# Fitting a nanobody to a HicB-like antitoxin

An arginine stands among valines, a leucine and an isoleucine on the strands of this target, offering a binder a positive charge beside a hydrophobic patch. The target is a HicB-like antitoxin domain-containing protein from Candidatus Rokubacteria bacterium, possibly just one domain of it, and the binder is a 121-residue nanobody. Every structure here is predicted, and every verdict on binding is computed from those models, not measured.

Target sequence: MPDDVEYKGWVIAAYSYPSDFGRWRPRAVVRIVAEGRLCIQAVPAPLDVTRATQEDAHAYAIEMAMKWIDEKG

Starting nanobody: QVQLVESGGGLVQAGGSLRLSCAASGFTSDILAMGWYRQAPGKQRELVAAIDRGGITYYADFVKGRFTISRGNAKNTVYLQMNSLSVEDTAVYYCATYVLDPEYFDPDTYWGQGTQVTVSS

A model of the two together, with the target as the first chain:
Amino acid sequence: MPDDVEYKGWVIAAYSYPSDFGRWRPRAVVRIVAEGRLCIQAVPAPLDVTRATQEDAHAYAIEMAMKWIDEKG
Amino acid sequence: QVQLVESGGGLVQAGGSLRLSCAASGFTSDILAMGWYRQAPGKQRELVAAIDRGGITYYADFVKGRFTISRGNAKNTVYLQMNSLSVEDTAVYYCATYVLDPEYFDPDTYWGQGTQVTVSS
Repeated sequence: MPDDVEYKGWVIAAYSYPSDFGRWRPRAVVRIVAEGRLCIQAVPAPLDVTRATQEDAHAYAIEMAMKWIDEKG
Repeated sequence: QVQLVESGGGLVQAGGSLRLSCAASGFTSDILAMGWYRQAPGKQRELVAAIDRGGITYYADFVKGRFTISRGNAKNTVYLQMNSLSVEDTAVYYCATYVLDPEYFDPDTYWGQGTQVTVSS
């Protein structure tokens, strides 16, 4: 299981999940404490994105989560 | 059926200690994090501490090192060790569990019924 990534005050974890034909769908979970709450959000990839291995899906998920965090800014 | 069972609350003198426990059962989805919130009369429910799947802990500023959250050997159990308690810690303490459904974008949060902690001066 890859290590969590700290990015701009958020913690990112890869939570990619299996798809058909042995492929993987990228998904991240991002976490931050804000306003007295632990806020947790899932960031799934677009429906047409799969990767051949879990490692590749996790890498995509982390990069995607960083973009998601940047756009919240 | 999903259930969260809190225990360990009660009455304690200021400066004393309590250990809260929360056992989660009936979950079939991934548990992303577990934690404790508290709510005193007339106040909003606020985070006390949380621990995520990777073992990263989060503490509210008011904890100031007095409380420690930990996970039990059973992955669905969380503890809150509460030391150096003061009257301001008097509240109902709620266990929270954050779970991820593979088909939803946002995690679900499940709450326990709460356990009362009362700190006397």

Numbering is sequential along each chain, with no antibody scheme. The arginine is target R31, and the patch comprises V29, V33, L38 and I40. In the nanobody's CDR2, D52 forms a salt bridge with R31 and Y58 hydrogen-bonds to it. L32 of CDR1 rests on target Y15 and V29, while Y98 and P107 of CDR3 meet target I40. Framework residues Y37 and L47 hydrogen-bond to the target backbone at L38 and G36.

This design is the first running best. Every mutation is in the nanobody.

## Round 1: I56L, Y58E, D106G

What happens when I56L, Y58E and D106G add an acid to CDR2 and remove one from CDR3?

Result: Predicted affinity falls, and the starting design stays. Y58 had bonded to target R31 and covered V33 and L38. Glutamate could pair with arginine but may suit those hydrophobic neighbours poorly. The variant has no reliable pose, so this remains a guess.

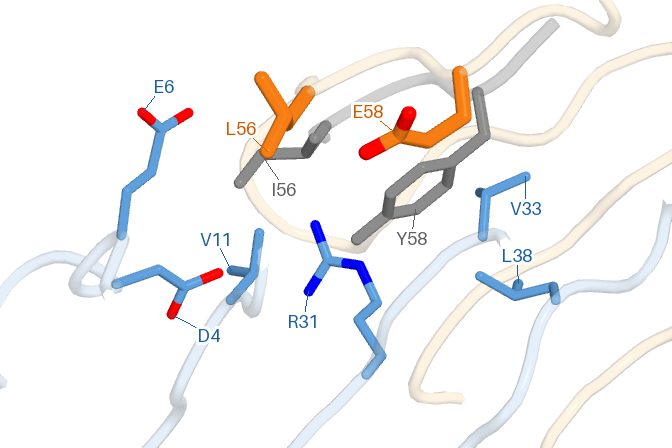
Y58E and I56L near target D4, R31, V33 and L38, with old side chains gray, new ones orange and target residues blue. Throughout, dashed lines are the polar contacts of just the one model drawn; the text goes by what most predictions agree on, which may be fewer bonds.

## Round 2: I56L, Y98Q, Y104D

How does CDR3 fare with two smaller, polar side chains, Y98Q and Y104D, alongside I56L?

Result: This is a far poorer predicted binder. Y98 had lain against target L38 and I40, whereas Y104 only grazed A42. Losing the ring at 98 is a plausible cause, although the mutations come together and the new contacts are uncertain.

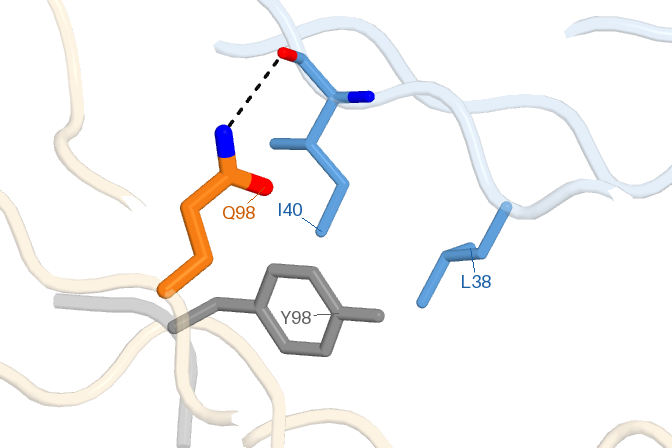
Y98Q beside target L38 and I40.

## Round 3: L32Q, R53F, P107W

What follows from one change in each CDR: L32Q, R53F and P107W?

Result: Predicted affinity falls sharply. Glutamine replaces a leucine that sat on target Y15 and V29, phenylalanine cannot repeat R53's hydrogen bond to Y15, and tryptophan needs more room than proline took at target I40 and Q41. With no trustworthy pose, any of these could be responsible.

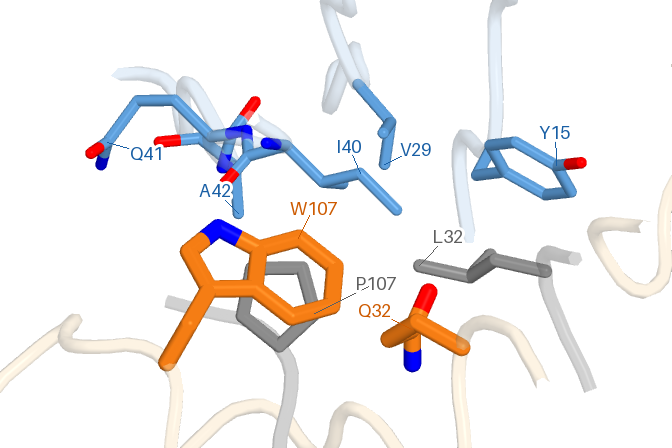
P107W and L32Q with target Y15, V29, I40, Q41 and A42.

## Round 4: Y58F, F105W, D106K

Suppose Y58F and F105W exchange aromatic rings while D106K reverses a charge. Which way does the prediction move?

Result: The variant is a poorer predicted binder. F58 still covers target V33 and L38 but lacks the hydroxyl that bonded to R31. W105 meets target R27 and A42 instead of P44, and K106 finds no lasting partner. New contacts from binder D30 to target Y15, and from binder R53 to the backbone of target A14, apparently do not compensate.

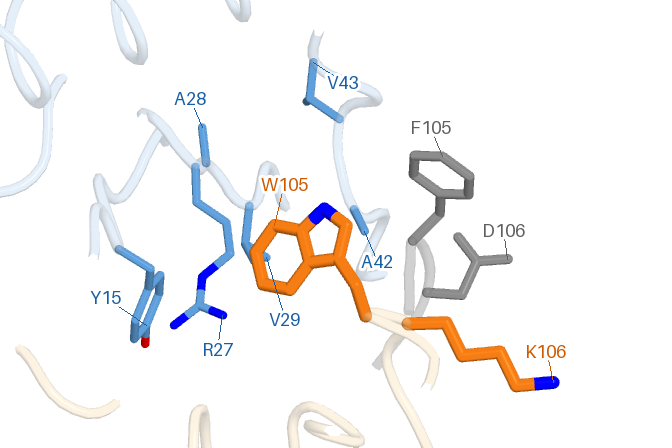
F105W and D106K near target R27, V29 and A42, with the old binder laid onto the new pose.

## Round 5: D106W

What does D106W do on its own?

Result: Predicted affinity drops. D106 had only brushed target Q41 and A42, and the variant cannot be placed with confidence. Tryptophan may be too bulky here, but such slight contacts do not settle the reason.

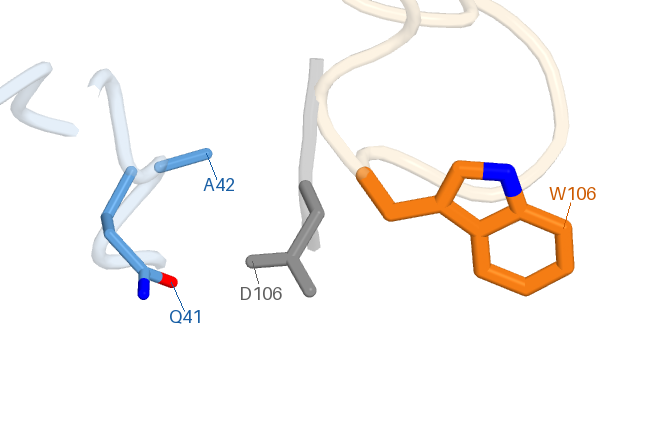
D106W beside target Q41 and A42, with the variant laid onto the earlier design's pose.

## Round 6: D52S, R53V, Y58M

How does the target receive a less charged CDR2, made by D52S, R53V and Y58M?

Result: A poorer predicted binder emerges. The old residues supplied the salt bridge to target R31 and hydrogen bonds to Y15 and R31. Giving up all three at once may be the cost, though the model leaves the new arrangement unresolved.

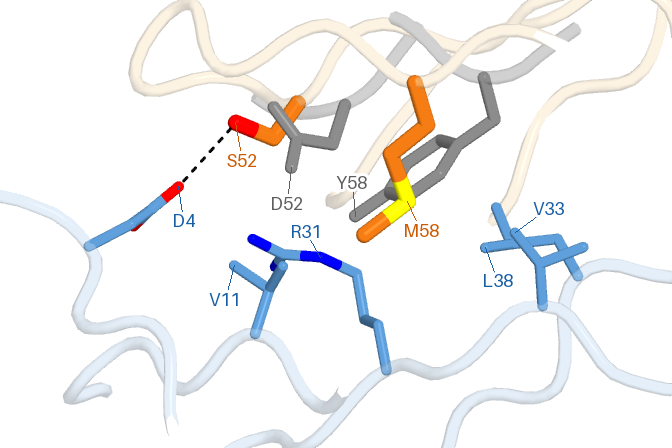
Y58M and D52S near target D4, R31, V33 and L38.

## Round 7: D52W

What if D52W alone swaps an acid for a large ring?

Result: Predicted affinity is about unchanged, so the starting design remains the running best. D52 paired with target R31 but also sat near the like charge of D4. W52 hydrogen-bonds to D4 and spreads over it and A13, V29, R31 and I40. Meanwhile binder Y58 leaves target L38, and binder F105 leaves target P44. The gains and losses seem to cancel.

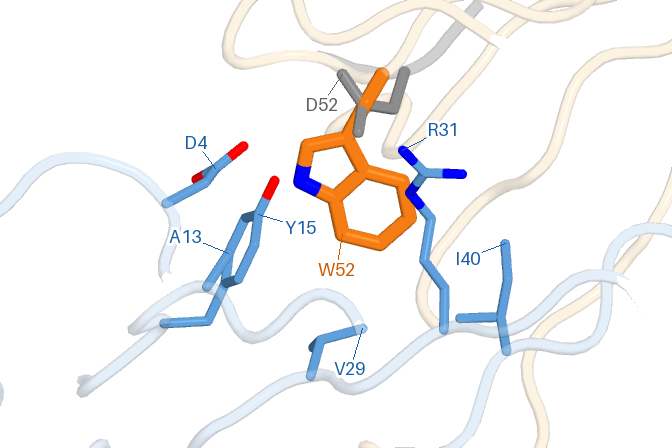
D52W among target D4, A13, V29, R31 and I40.

## Round 8: R53Y, Y104L, F105M

R53Y adds a ring to CDR2, while Y104L and F105M take two from CDR3. What is the net effect?

Result: Predicted affinity declines. R53 had bonded to target Y15, F105 had rested on P44, and Y104 had skimmed A42. No dependable pose shows what the replacements do, so the loss cannot be assigned.

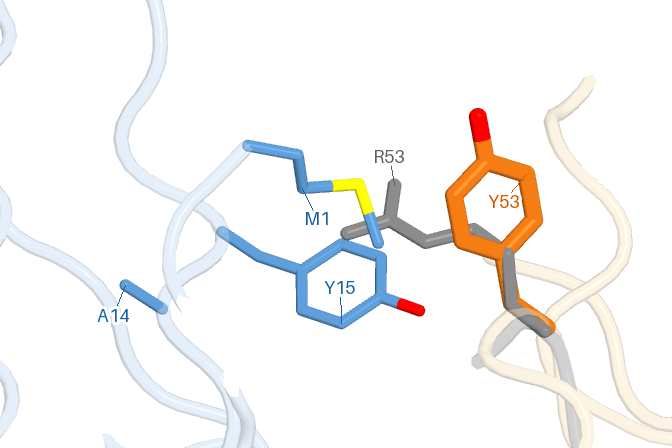
R53Y near target M1, A14 and Y15, with the variant laid onto the earlier design's pose.

## Round 9: L32V, A33I, Y58L

How do three branched hydrophobic residues, from L32V, A33I and Y58L, suit the site?

Result: They make a poorer predicted binder. L32 had covered target Y15 and V29, A33 had hardly reached L38 and I40, and Y58 had bonded to R31. Isoleucine may fit badly at 33, or the ring at 58 may be missed; the pose is too uncertain to tell.

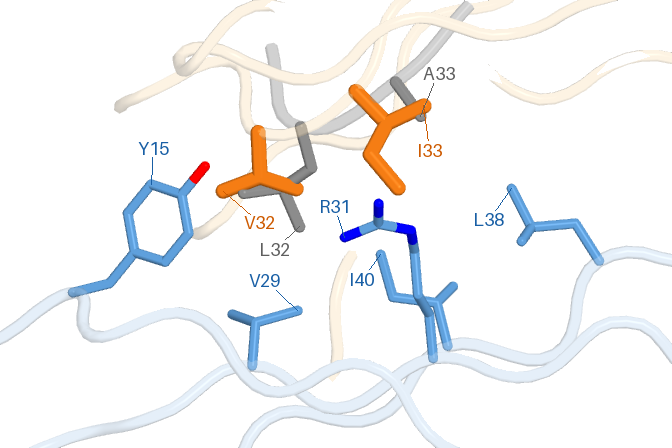
L32V and A33I with target Y15, V29, R31, L38 and I40.

## Round 10: P107V

What comes of replacing a CDR3 proline through P107V?

Result: Predicted affinity rises, and P107V enters the running best. Valine keeps proline's contacts with target I40 and Q41 and adds A42. Binder Y98 gains a hydrogen bond to the backbone of target L38, although binder D52 loses its packing against R31. Valine probably suits this strand by staying compact and hydrophobic while releasing proline's backbone constraint.

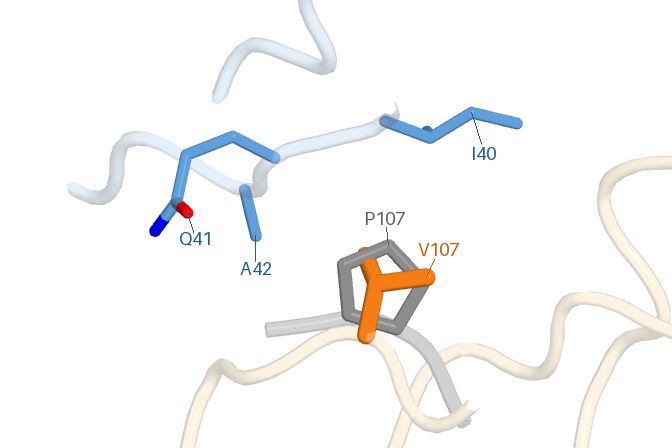
P107V against target I40, Q41 and A42.

## Round 11: R53N, I56L, D106G

With V107 in place, what do R53N, I56L and D106G bring?

Result: This is a better predicted binder, and all three carry forward. R53 had by now only a faint contact with target Y15, whereas N53 hydrogen-bonds to both Y15 and R31. L56 and G106 just graze target V11 and A42. Binder D52 settles against R31 again, while Y58 loses its bond to it.

A neutral amide may suit the neighbourhood of R31 better than a second arginine. Still, no variant isolates R53N, and its two companions also appeared in the unsuccessful round 1.

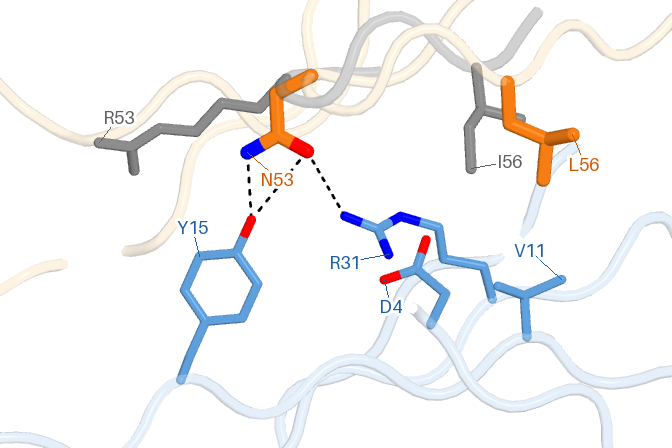
R53N and I56L with target D4, V11, Y15 and R31.

## Round 12: D30G, L100F, G106T

Where does the design go when D30G trims CDR1 and L100F and G106T enlarge CDR3?

Result: Predicted affinity falls steeply. L100 had leaned on target R27, while F100 meets Y15, V29 and A42. Positions 30 and 106 make little contact either way. CDR3 gains further contacts with target Y17 and R27, but binder L47, D52 and Y58 lose their packing on target V33, R31 and L38, respectively. One side of the interface may be gaining at the other's expense.

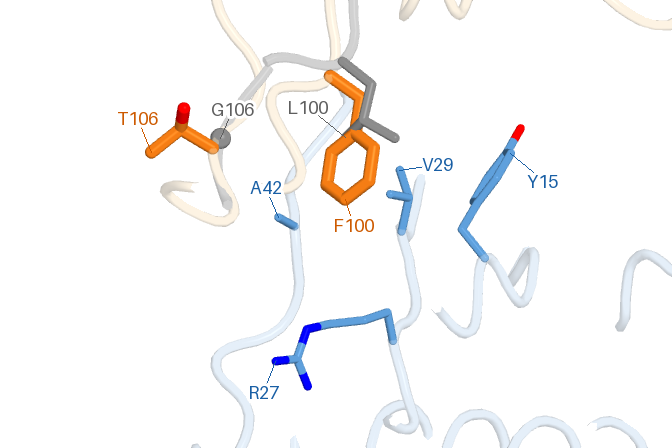
L100F and G106T near target Y15, R27, V29 and A42.

## Round 13: D52M, N53D, Y98F

What if D52M and N53D shift the acid along by one residue, and Y98F removes a hydroxyl?

Result: The design becomes a poorer predicted binder. M52 touches target R31 and L38 without a salt bridge, and D53 bonds to Y15 but not R31. F98 stays on target L38 and I40 but loses its backbone hydrogen bond, as do framework Y37 and L47. The thinner polar network plausibly explains the decline.

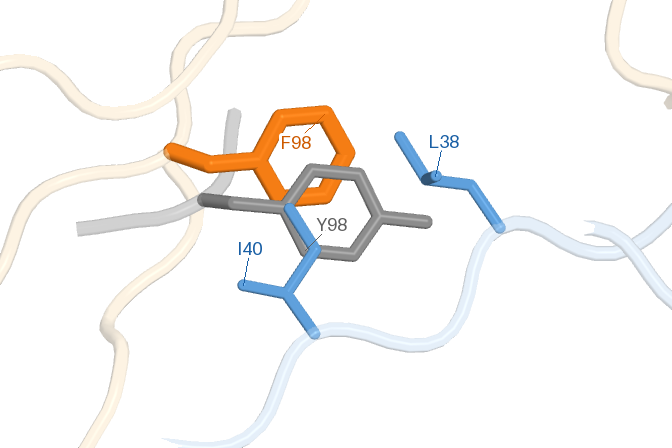
Y98F beside target L38 and I40.

## Round 14: A50E, L100Y, F105W

How does the interface respond to three larger side chains, from A50E, L100Y and F105W?

Result: Predicted affinity drops a long way. A50 had sat just within reach of target L38, L100 on R27, and F105 on Y17 and P44. A charge beside leucine or crowding in CDR3 could be to blame, but there is no convincing pose to check.

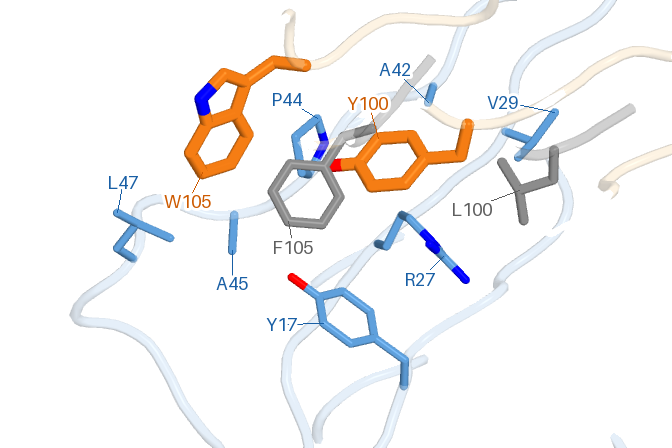
F105W and L100Y near target Y17, R27, V29 and P44.

## Round 15: D52V, Y98W, V107F

What does the hydrophobic patch make of D52V, Y98W and V107F?

Result: The variant is a much poorer predicted binder. It gives up the salt bridge to target R31 and enlarges two residues that both lay against target I40. They may compete for space, though their new positions are unknown.

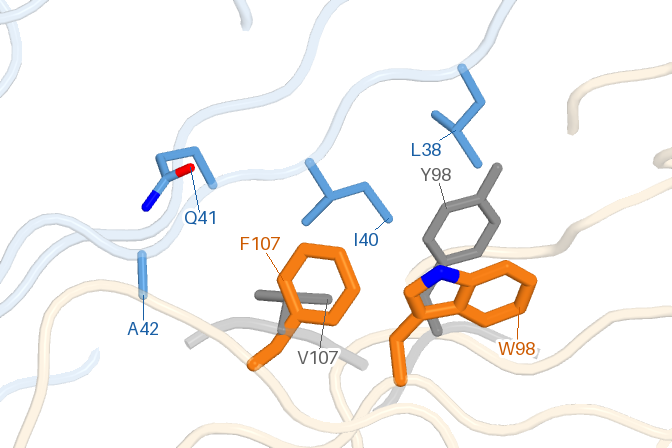
V107F and Y98W with target L38, I40, Q41 and A42.

## Round 16: A33L

What happens when A33L alone lengthens a small CDR1 side chain?

Result: Predicted affinity falls, leaving the round 11 design as the running best. Alanine had only skimmed target L38 and I40, and leucine rests properly on L38. However, framework Y37 comes off target R37, and both Y37 and L47 lose their hydrogen bonds to the target backbone. One added contact seems too little to repay this.

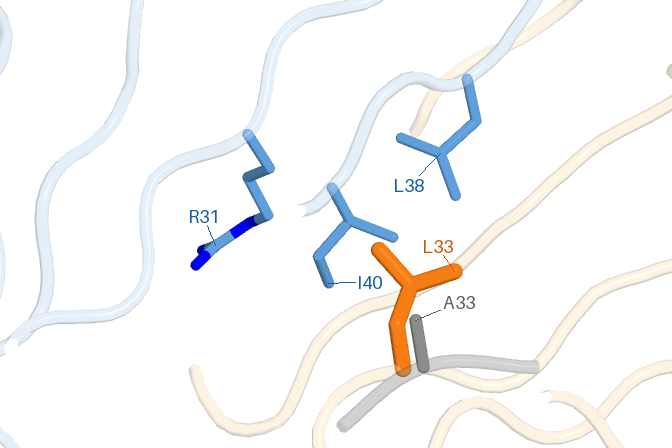
A33L near target R31, L38 and I40.

## Round 17: L32V, A33L, T109V

And how does A33L behave in the company of L32V and T109V?

Result: Predicted affinity rises, and all three join the running best. L33 now lies against target R31, L38 and I40, while V32 keeps Y15 and V29 but yields I40. Binder D30 gains contact with target Y15, and binder L100 with V29. The same framework contacts vanish as in round 16.

V109 has no lasting target contact, which suggests that the smaller residue at 32 lets L33 settle in. An indirect effect of T109V cannot be excluded.

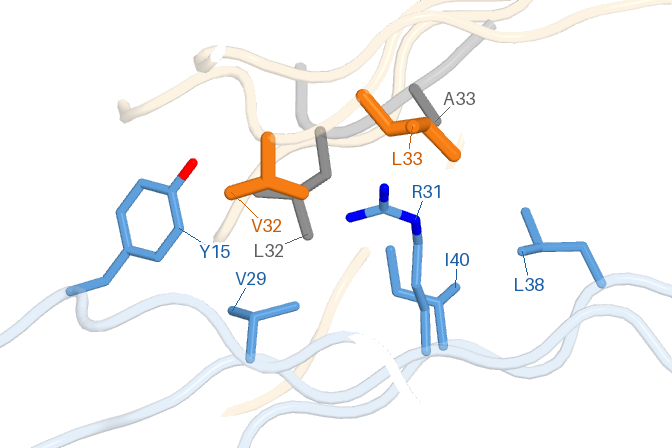
L32V and A33L with target Y15, V29, R31, L38 and I40.

## Round 18: Y58H

What difference does the smaller ring of Y58H make?

Result: Predicted affinity holds roughly level, and Y58 stays. By this stage the tyrosine rests only on target V33, and histidine does the same, which probably explains the tie.

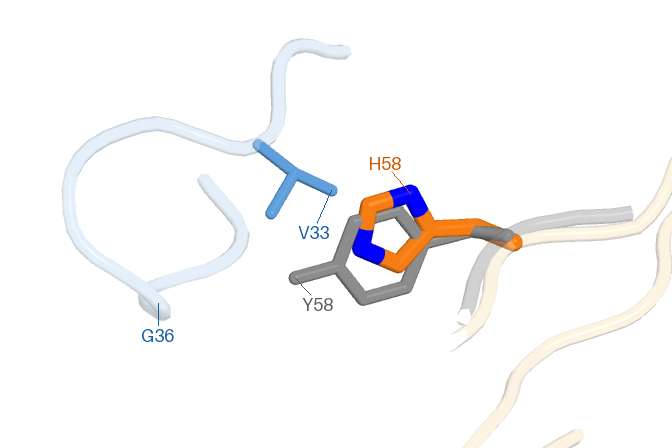
Y58H beside target V33 and G36.

## The overall best

The round 17 design is the overall best, a far better predicted binder than the start, with a confidently modelled interface. It carries L32V, A33L, R53N, I56L, D106G, P107V and T109V.

Final nanobody: QVQLVESGGGLVQAGGSLRLSCAASGFTSDIVLMGWYRQAPGKQRELVAAIDNGGLTYYADFVKGRFTISRGNAKNTVYLQMNSLSVEDTAVYYCATYVLDPEYFGVDVYWGQGTQVTVSS

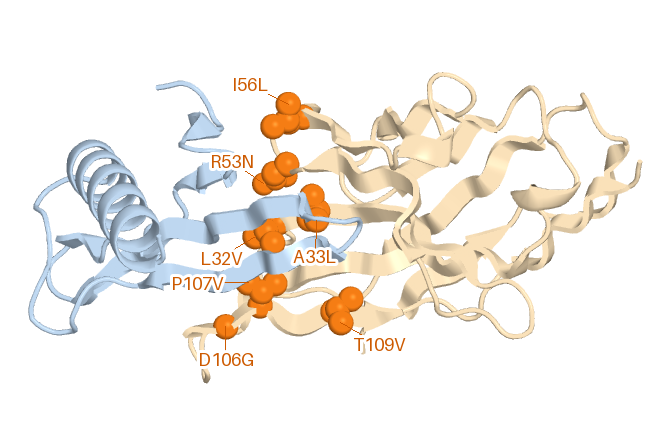
The whole final complex, with the target pale blue, the binder pale orange and side chains that differ from the start as orange spheres.

## What does this target want from a binder?

The predictions favor moderately sized hydrophobic side chains across the strands: binder V32 on target Y15 and V29, L33 on R31, L38 and I40, and V107 on I40, Q41 and A42. Only P107V raises predicted affinity as a lone mutation. Positions 32 and 33 are best considered together, since A33L alone lowers it.

Around these, the favored design keeps Y98 over target L38 and I40, L100 over Y15, R27 and V29, and F105 on P44. Binder L47 and Y58 cover target V33, with histidine tolerated at 58, and binder L56 meets target V11. Target R31 is served about equally by aspartate's salt bridge or tryptophan's broad packing at binder position 52. N53 arrives with a predicted gain, but its hydrogen bonds are not evident in the final model.

The predictions disfavor tryptophan at 106. They also disfavor combinations that put aromatic rings at 100 or 107, replace Y98 or F105, or remove the ring at 58, though none of those changes is tested alone.